# Fitting a helical minibinder to a cotton glycogen-binding domain protein

A phenylalanine sits on a short helix of our target, beside strands that offer leucine, isoleucine and methionine side chains to a binder. The target is an AMP-activated protein kinase glycogen-binding domain-containing protein from cotton (Gossypium), and the binder is an 88-residue design with two helices. None of these binders has been made or tested, so every structure and outcome here is a prediction.

Target sequence: MMQIRNHPLVQKSTHYKDFHQEQKRAVMITWCFGGKRVAITGSWENWKTIEPLHSLGKDFIIIKMLPFGVYHYQFIVDELRRYAPNLPCEFDESGNAYNILDLHVFLNFVFHLDCRFIKQR

Starting design: MKKSKEKLLSLLELFELMMIVRLQMMEEFRFIVFRLRPLSKNHGDPSSISKAQKELDEFEKKFRRFRRVKRKLKKELKKLRKELEKEQ

At the start, the binder's first helix lays L14, L17, M18 and V21 against target I63, and reaches target F106 with E28 and F31. Its second helix covers target M28, L56, D59 and I61. Each mutant is built on the working design, the best so far, and compared with it.

## L17→F/I20→V

Binder L17 rests on target I63, and binder I20 on target A26. Introduced into the starting design, L17→F/I20→V produces a large predicted loss in binding. No reliable pose emerges. An aromatic ring may crowd I63, or the shorter valine may cover A26 less well, and this pair cannot separate the two.

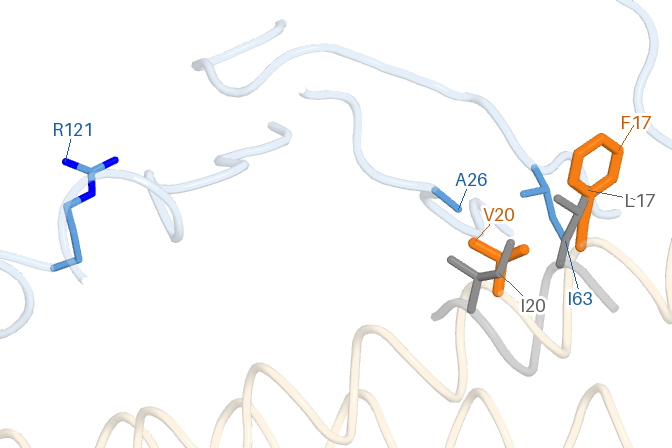
L17→F/I20→V near target A26, I63 and R121, with old side chains in gray, new ones in orange and target residues in blue. Throughout, dashed lines are the polar contacts of just the one model drawn; the discussion ignores those that don't recur across predictions.

## K54→R/F59→H

Binder K54 and F59, both in the second helix, have no lasting contact with the target. With K54→R/F59→H, the result is a tighter predicted binder, which becomes the working design. Neither new residue engages the target, and binder E76 leaves target L56, so the contacts do not explain the gain.

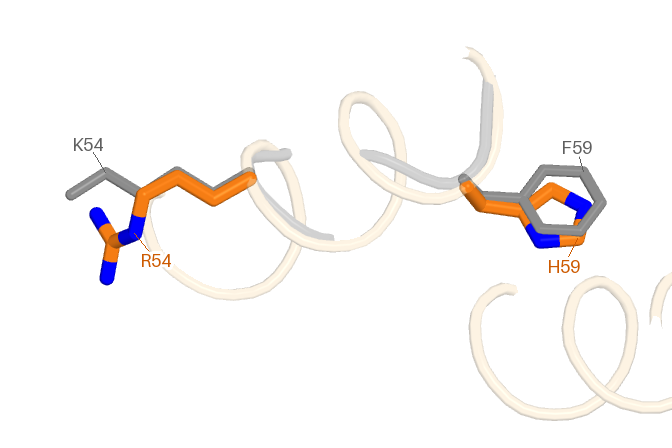
K54→R/F59→H, with no target residue close enough to draw.

## E13→W/E27→Q

Binder E13 has no stable partner on the target, while E27 now only grazes target F109. According to the prediction, E13→W/E27→Q binds far worse than the working design. Its placement is uncertain. Each mutation removes a negative charge and tryptophan adds bulk, so either could be responsible.

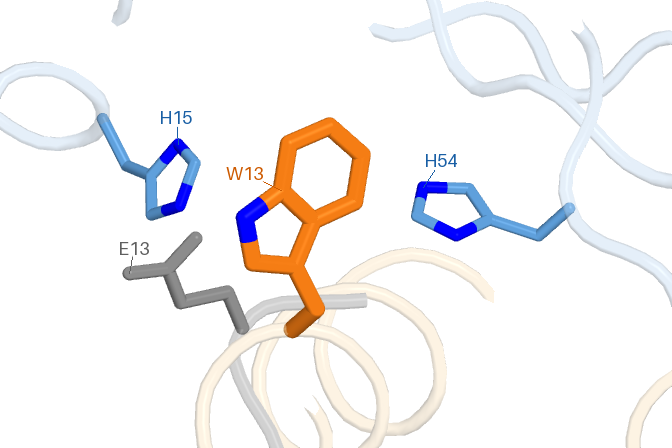
E13→W near target H15 and H54.

## K3→R/E55→M

Neither binder K3 nor E55 holds on to the target. Introducing K3→R/E55→M produces a predicted gain in binding, and both mutations are carried forward. The pose shifts and binder E76 returns to target L56. The new side chains form no steady contacts, so their effect is presumably indirect.

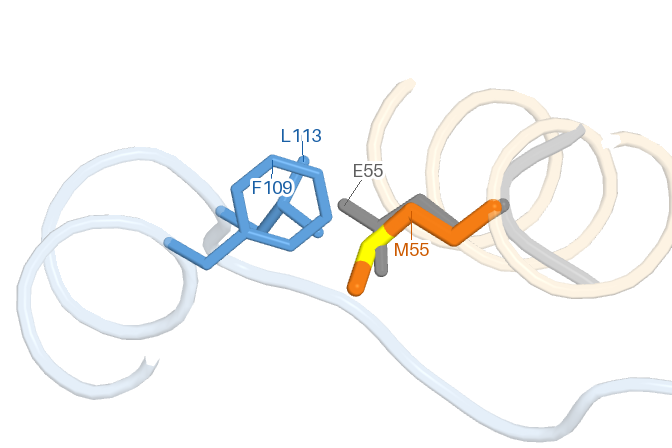
E55→M near target F109 and L113.

## Q24→K/L39→Q

Binder Q24 lies against target R25 and A26 and hydrogen-bonds to the A26 backbone, while L39 has no regular contact. The Q24→K/L39→Q mutant is predicted to be a much looser binder. It finds no convincing pose. Lysine would replace a neutral amide with a positive charge beside target K24 and R25, a plausible cause, although L39→Q may contribute.

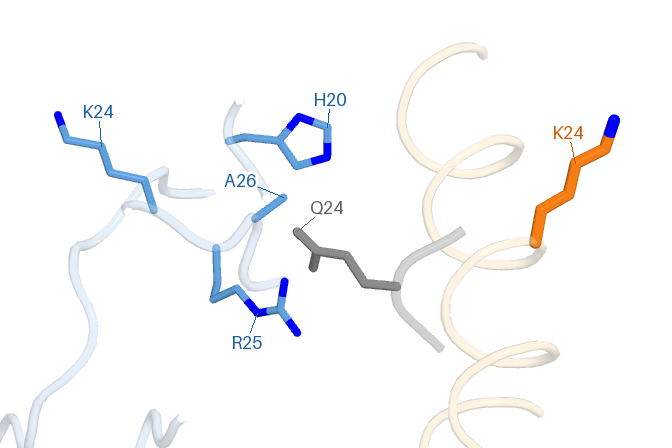
Q24→K near target H20, K24, R25 and A26.

## S40→K/Q53→E

Binder S40 and Q53 lie outside the contact surface. By the prediction, S40→K/Q53→E binds worse than the working design. The pose moves, but neither new charge finds a target partner, leaving the loss unexplained.

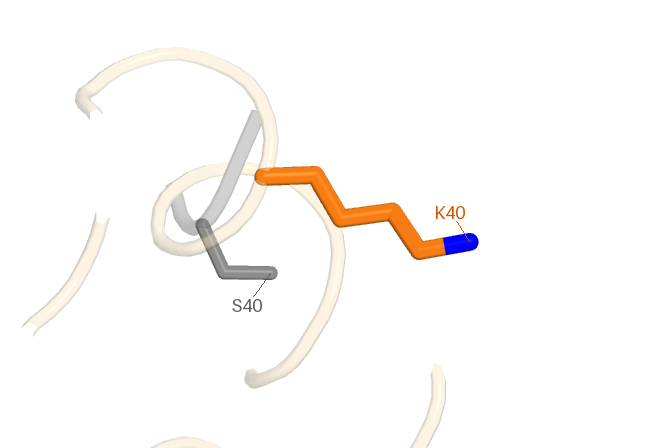
S40→K, with no target residue close enough to draw.

## V21→W/N42→E

Binder V21 nestles against target A26 and I63, while N42 sits in a loop with no steady target contact. Introducing V21→W/N42→E produces a predicted loss in binding.

E42 stays free, while W21 keeps A26 but trades I63 for target M28. In the shifted pose, binder L17 reaches target M65, and binder R65 meets target M28 and hydrogen-bonds to T30. However, binder I20 leaves A26, F66 leaves M28, and R68 loses its salt bridge to target D59. The large ring probably pushes its neighbors out of place.

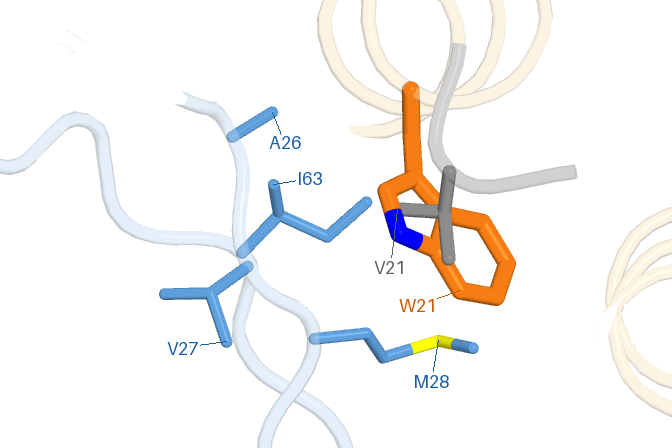
V21→W near target A26, V27, M28 and I63.

## L11→F/Q53→Y

Binder L11 touches target H54 and L56, and Q53 has no stable partner. The L11→F/Q53→Y mutant is a looser predicted binder. F11 keeps the same partners in a shifted pose, and Y53 gains none. The ring may fit less well than leucine, but the contacts give no clear cause.

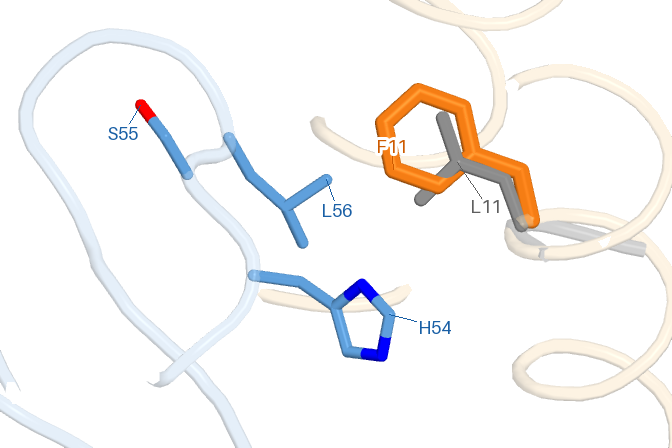
L11→F near target H54, S55 and L56.

## L17→F/E28→D

Binder L17 sits on target I63, and E28 leans on target F106. According to the prediction, L17→F/E28→D binds far worse, with no dependable pose. Both mutants carrying F17 have now fared badly, which casts suspicion on the ring. Aspartate may also be too short to reach F106.

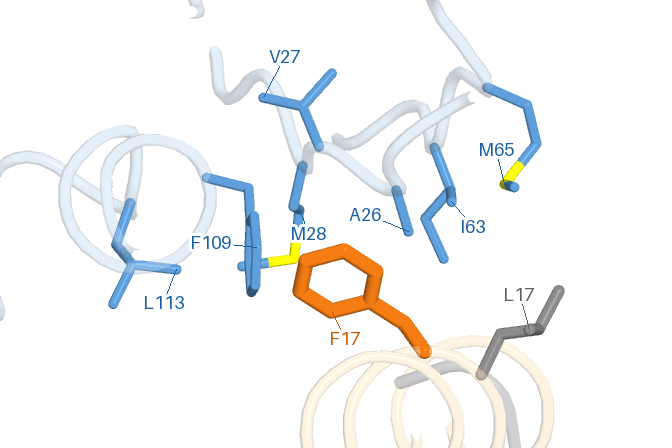
L17→F near target A26, M28, I63 and M65.

## I20→V/L36→I

Binder I20 contacts target A26, and L36 contacts target C115. Introducing I20→V/L36→I produces essentially no net change in predicted binding, so the working design stays.

V20 still touches A26, and I36 moves to target F109 and V110. As the pose shifts, binder L39, H43 and K51 pick up target L113, R116 and F109, respectively, to no overall benefit. Valine is tolerated at position 20 here, which points to L17→F as the likelier problem in their earlier pairing.

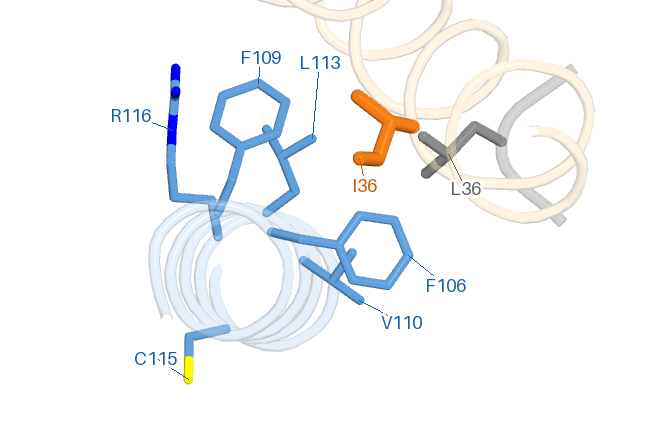
L36→I near target F106, F109, V110 and C115.

## L36→D/P38→Y

Binder L36 rests against target C115, while P38 has no lasting contact. With L36→D/P38→Y, the result is a looser predicted binder. The pose shifts, and Y38 lies against target R116 and hydrogen-bonds to it, but D36 has no steady partner. A carboxylate probably suits this greasy spot less well than leucine or isoleucine.

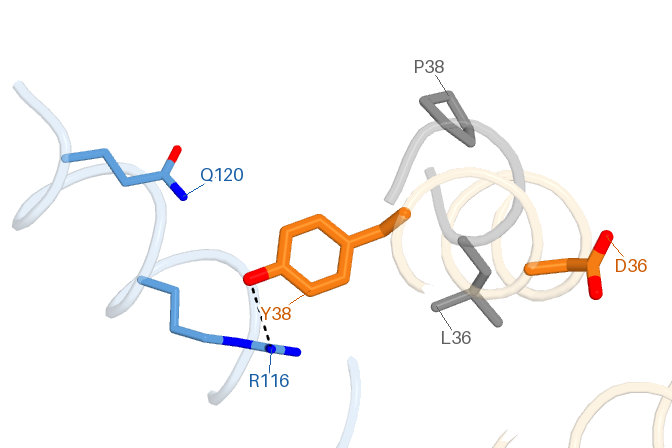
L36→D/P38→Y near target R116 and Q120.

## I32→M/S48→L

Binder I32 touches target F106, and S48 has no regular partner. The prediction has I32→M/S48→L binding about as well as the working design, and it is not kept.

M32 holds on to F106, suggesting that another nonpolar chain can serve, while L48 only brushes target F109, L113 and R116. The shifted pose adds salt bridges from binder E28 to target R25 and binder R35 to target D114, and brings binder L36 onto target V110. Exposed salt bridges compete with water, which may be why little changes.

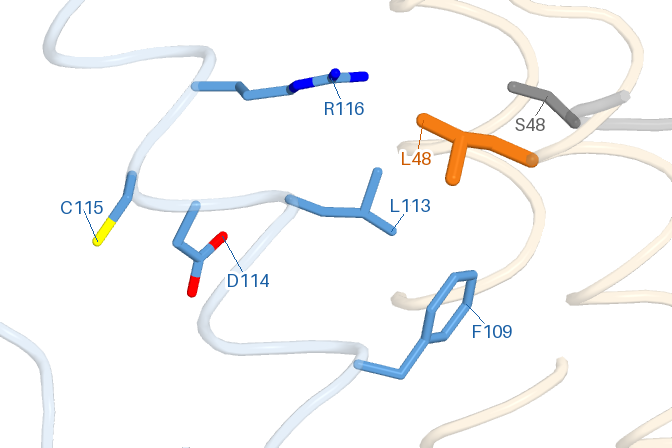
S48→L near target F109, L113, D114 and R116.

## A52→I/F66→Q

Binder A52 has no steady contact, whereas F66 covers target M28. Introducing A52→I/F66→Q produces a large predicted loss in binding, and the pose becomes unreliable. Aromatic rings pair well with methionine, so a polar amide is likely a poor substitute, though the bulkier I52 could also interfere.

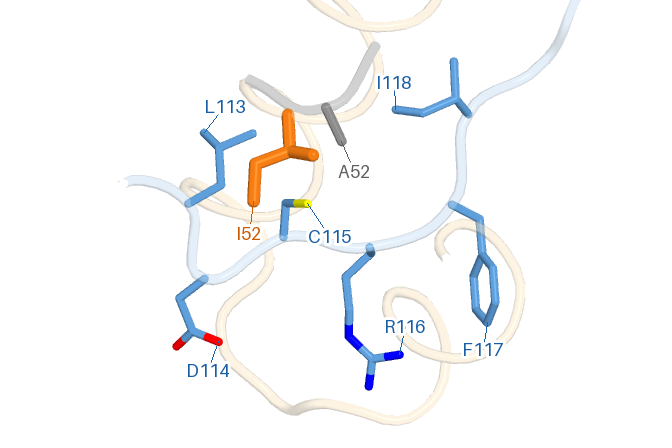
A52→I near the target stretch from L113 to I118.

## P38→R/S40→R

Neither binder P38 nor S40 engages the target. The P38→R/S40→R mutant is predicted to be about as tight a binder as the working design, and is set aside. A shift lets binder E28 form a salt bridge with target R25, but both arginines stay unpartnered, consistent with the neutral result.

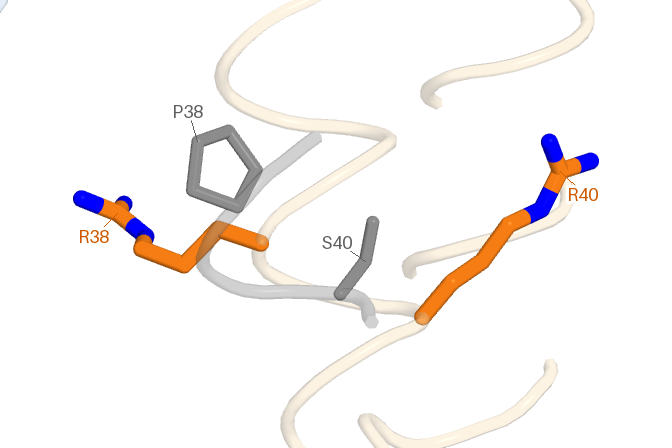
P38→R/S40→R, with no target residue close enough to draw.

## F29→K/L39→I

Binder F29 and L39 make no persistent target contacts. According to the prediction, F29→K/L39→I binds much like the working design, which stays in place. The pose shifts, K29 remains free and I39 just skims target V110, probably too lightly to matter.

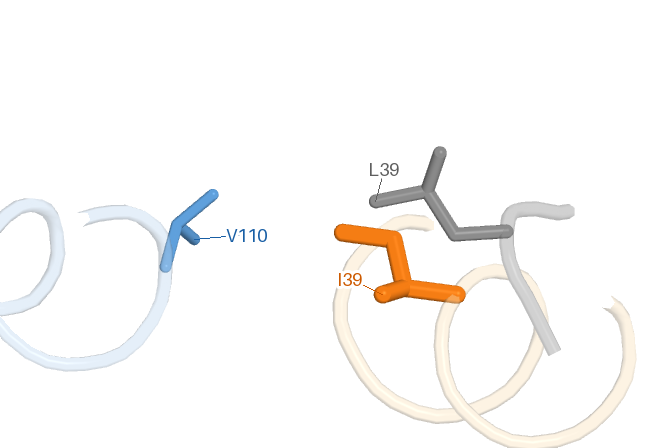
L39→I near target V110.

## S48→D/F66→D

Binder S48 has no stable partner, and F66 lies over target M28. Introducing S48→D/F66→D produces a large predicted loss in binding, with no trustworthy pose. Both polar replacements for F66 now accompany large losses, suggesting that M28 needs nonpolar cover. D48 could add to the cost by placing a negative charge near target D114.

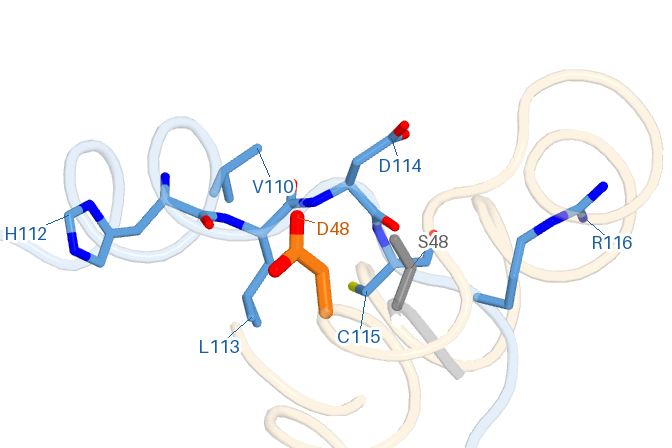
S48→D near target V110, L113, D114 and R116.

## F29→N/Q53→L

Binder F29 and Q53 both sit clear of the interface. The F29→N/Q53→L mutant is a looser predicted binder. Neither new residue takes hold of the target. In the shifted pose, binder E13 hydrogen-bonds to target H15 and binder L17 reaches target H15 and M65, but binder V21 leaves target A26. All three mutants that alter Q53 lose ground, though each carries another mutation and the contacts offer no shared cause.

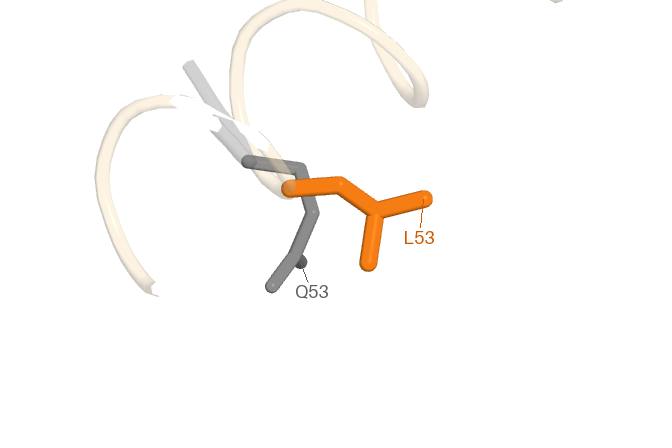
Q53→L, with no target residue close enough to draw.

## E28→V/R37→L

Binder E28 leans on target F106, while R37 has no lasting contact. According to the prediction, E28→V/R37→L binds far worse than the working design. No clear pose is found. Valine, like aspartate, is shorter than glutamate, so reach toward F106 may matter, though neither substitution appears alone.

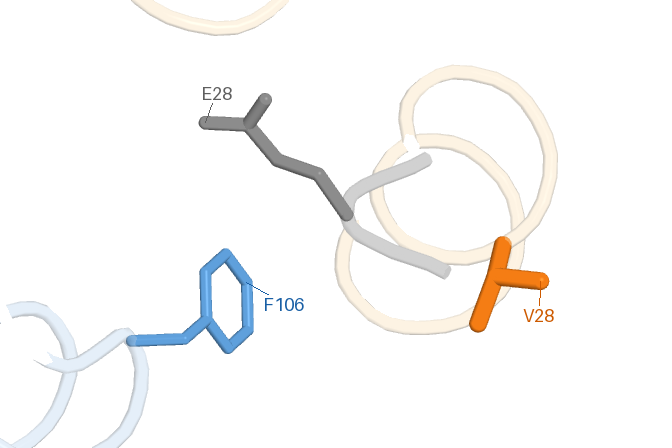
E28→V near target F106.

## The final design

The best design carries K3→R/K54→R/E55→M/F59→H and is predicted to bind far better than the start, with a confidently modelled interface.

Final sequence: MKRSKEKLLSLLELFELMMIVRLQMMEEFRFIVFRLRPLSKNHGDPSSISKAQRMLDEHEKKFRRFRRVKRKLKKELKKLRKELEKEQ

None of the four new residues makes a steady target contact, so they may act by changing how the helices sit. Compared with the start, binder L11 now meets target H54 and L56, I32 meets F106, L36 meets C115, R65 meets L87, and R68 forms a salt bridge with D59.

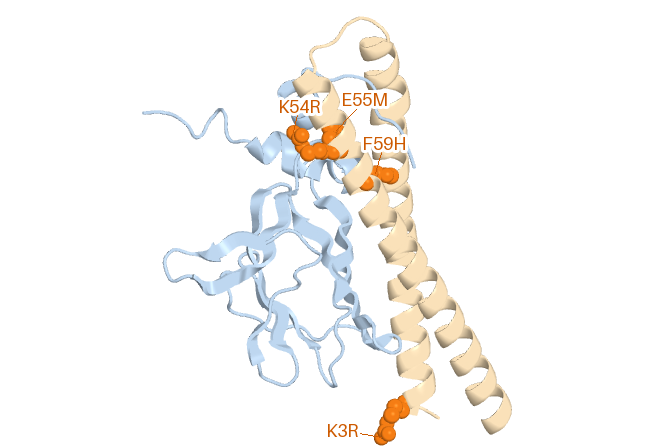
The final complex, with the target in pale blue, the binder in pale orange and side chains that differ from the start as orange spheres.

## What this target wants

The predictions favor aliphatic side chains along the binder's first helix: L11, L14, L17, M18, I20 and V21 cover target H54, L56, I63 and A26. They also favor keeping the neutral amide of Q24 at the A26 backbone. Around target F106, V110 and C115, the preferred arrangement is a long side chain at binder position 28, a ring at 31, and nonpolar residues at 32 and 36.

On the second helix, the modelled interface relies on F66 and V69 over target M28, L73 and E76 against target L56, and the positive R68 and K72 beside target D59.

Because the mutations come in pairs, the warnings are inferences. The predictions disfavor aromatic rings at binder positions 17 and 21, and perhaps 11, along with lysine at 24, shorter side chains at 28, aspartate at 36 and polar residues at 66. Conservative swaps at 20, 32 and 36 appear tolerated, and extra contacts around the rim do not by themselves improve predicted binding.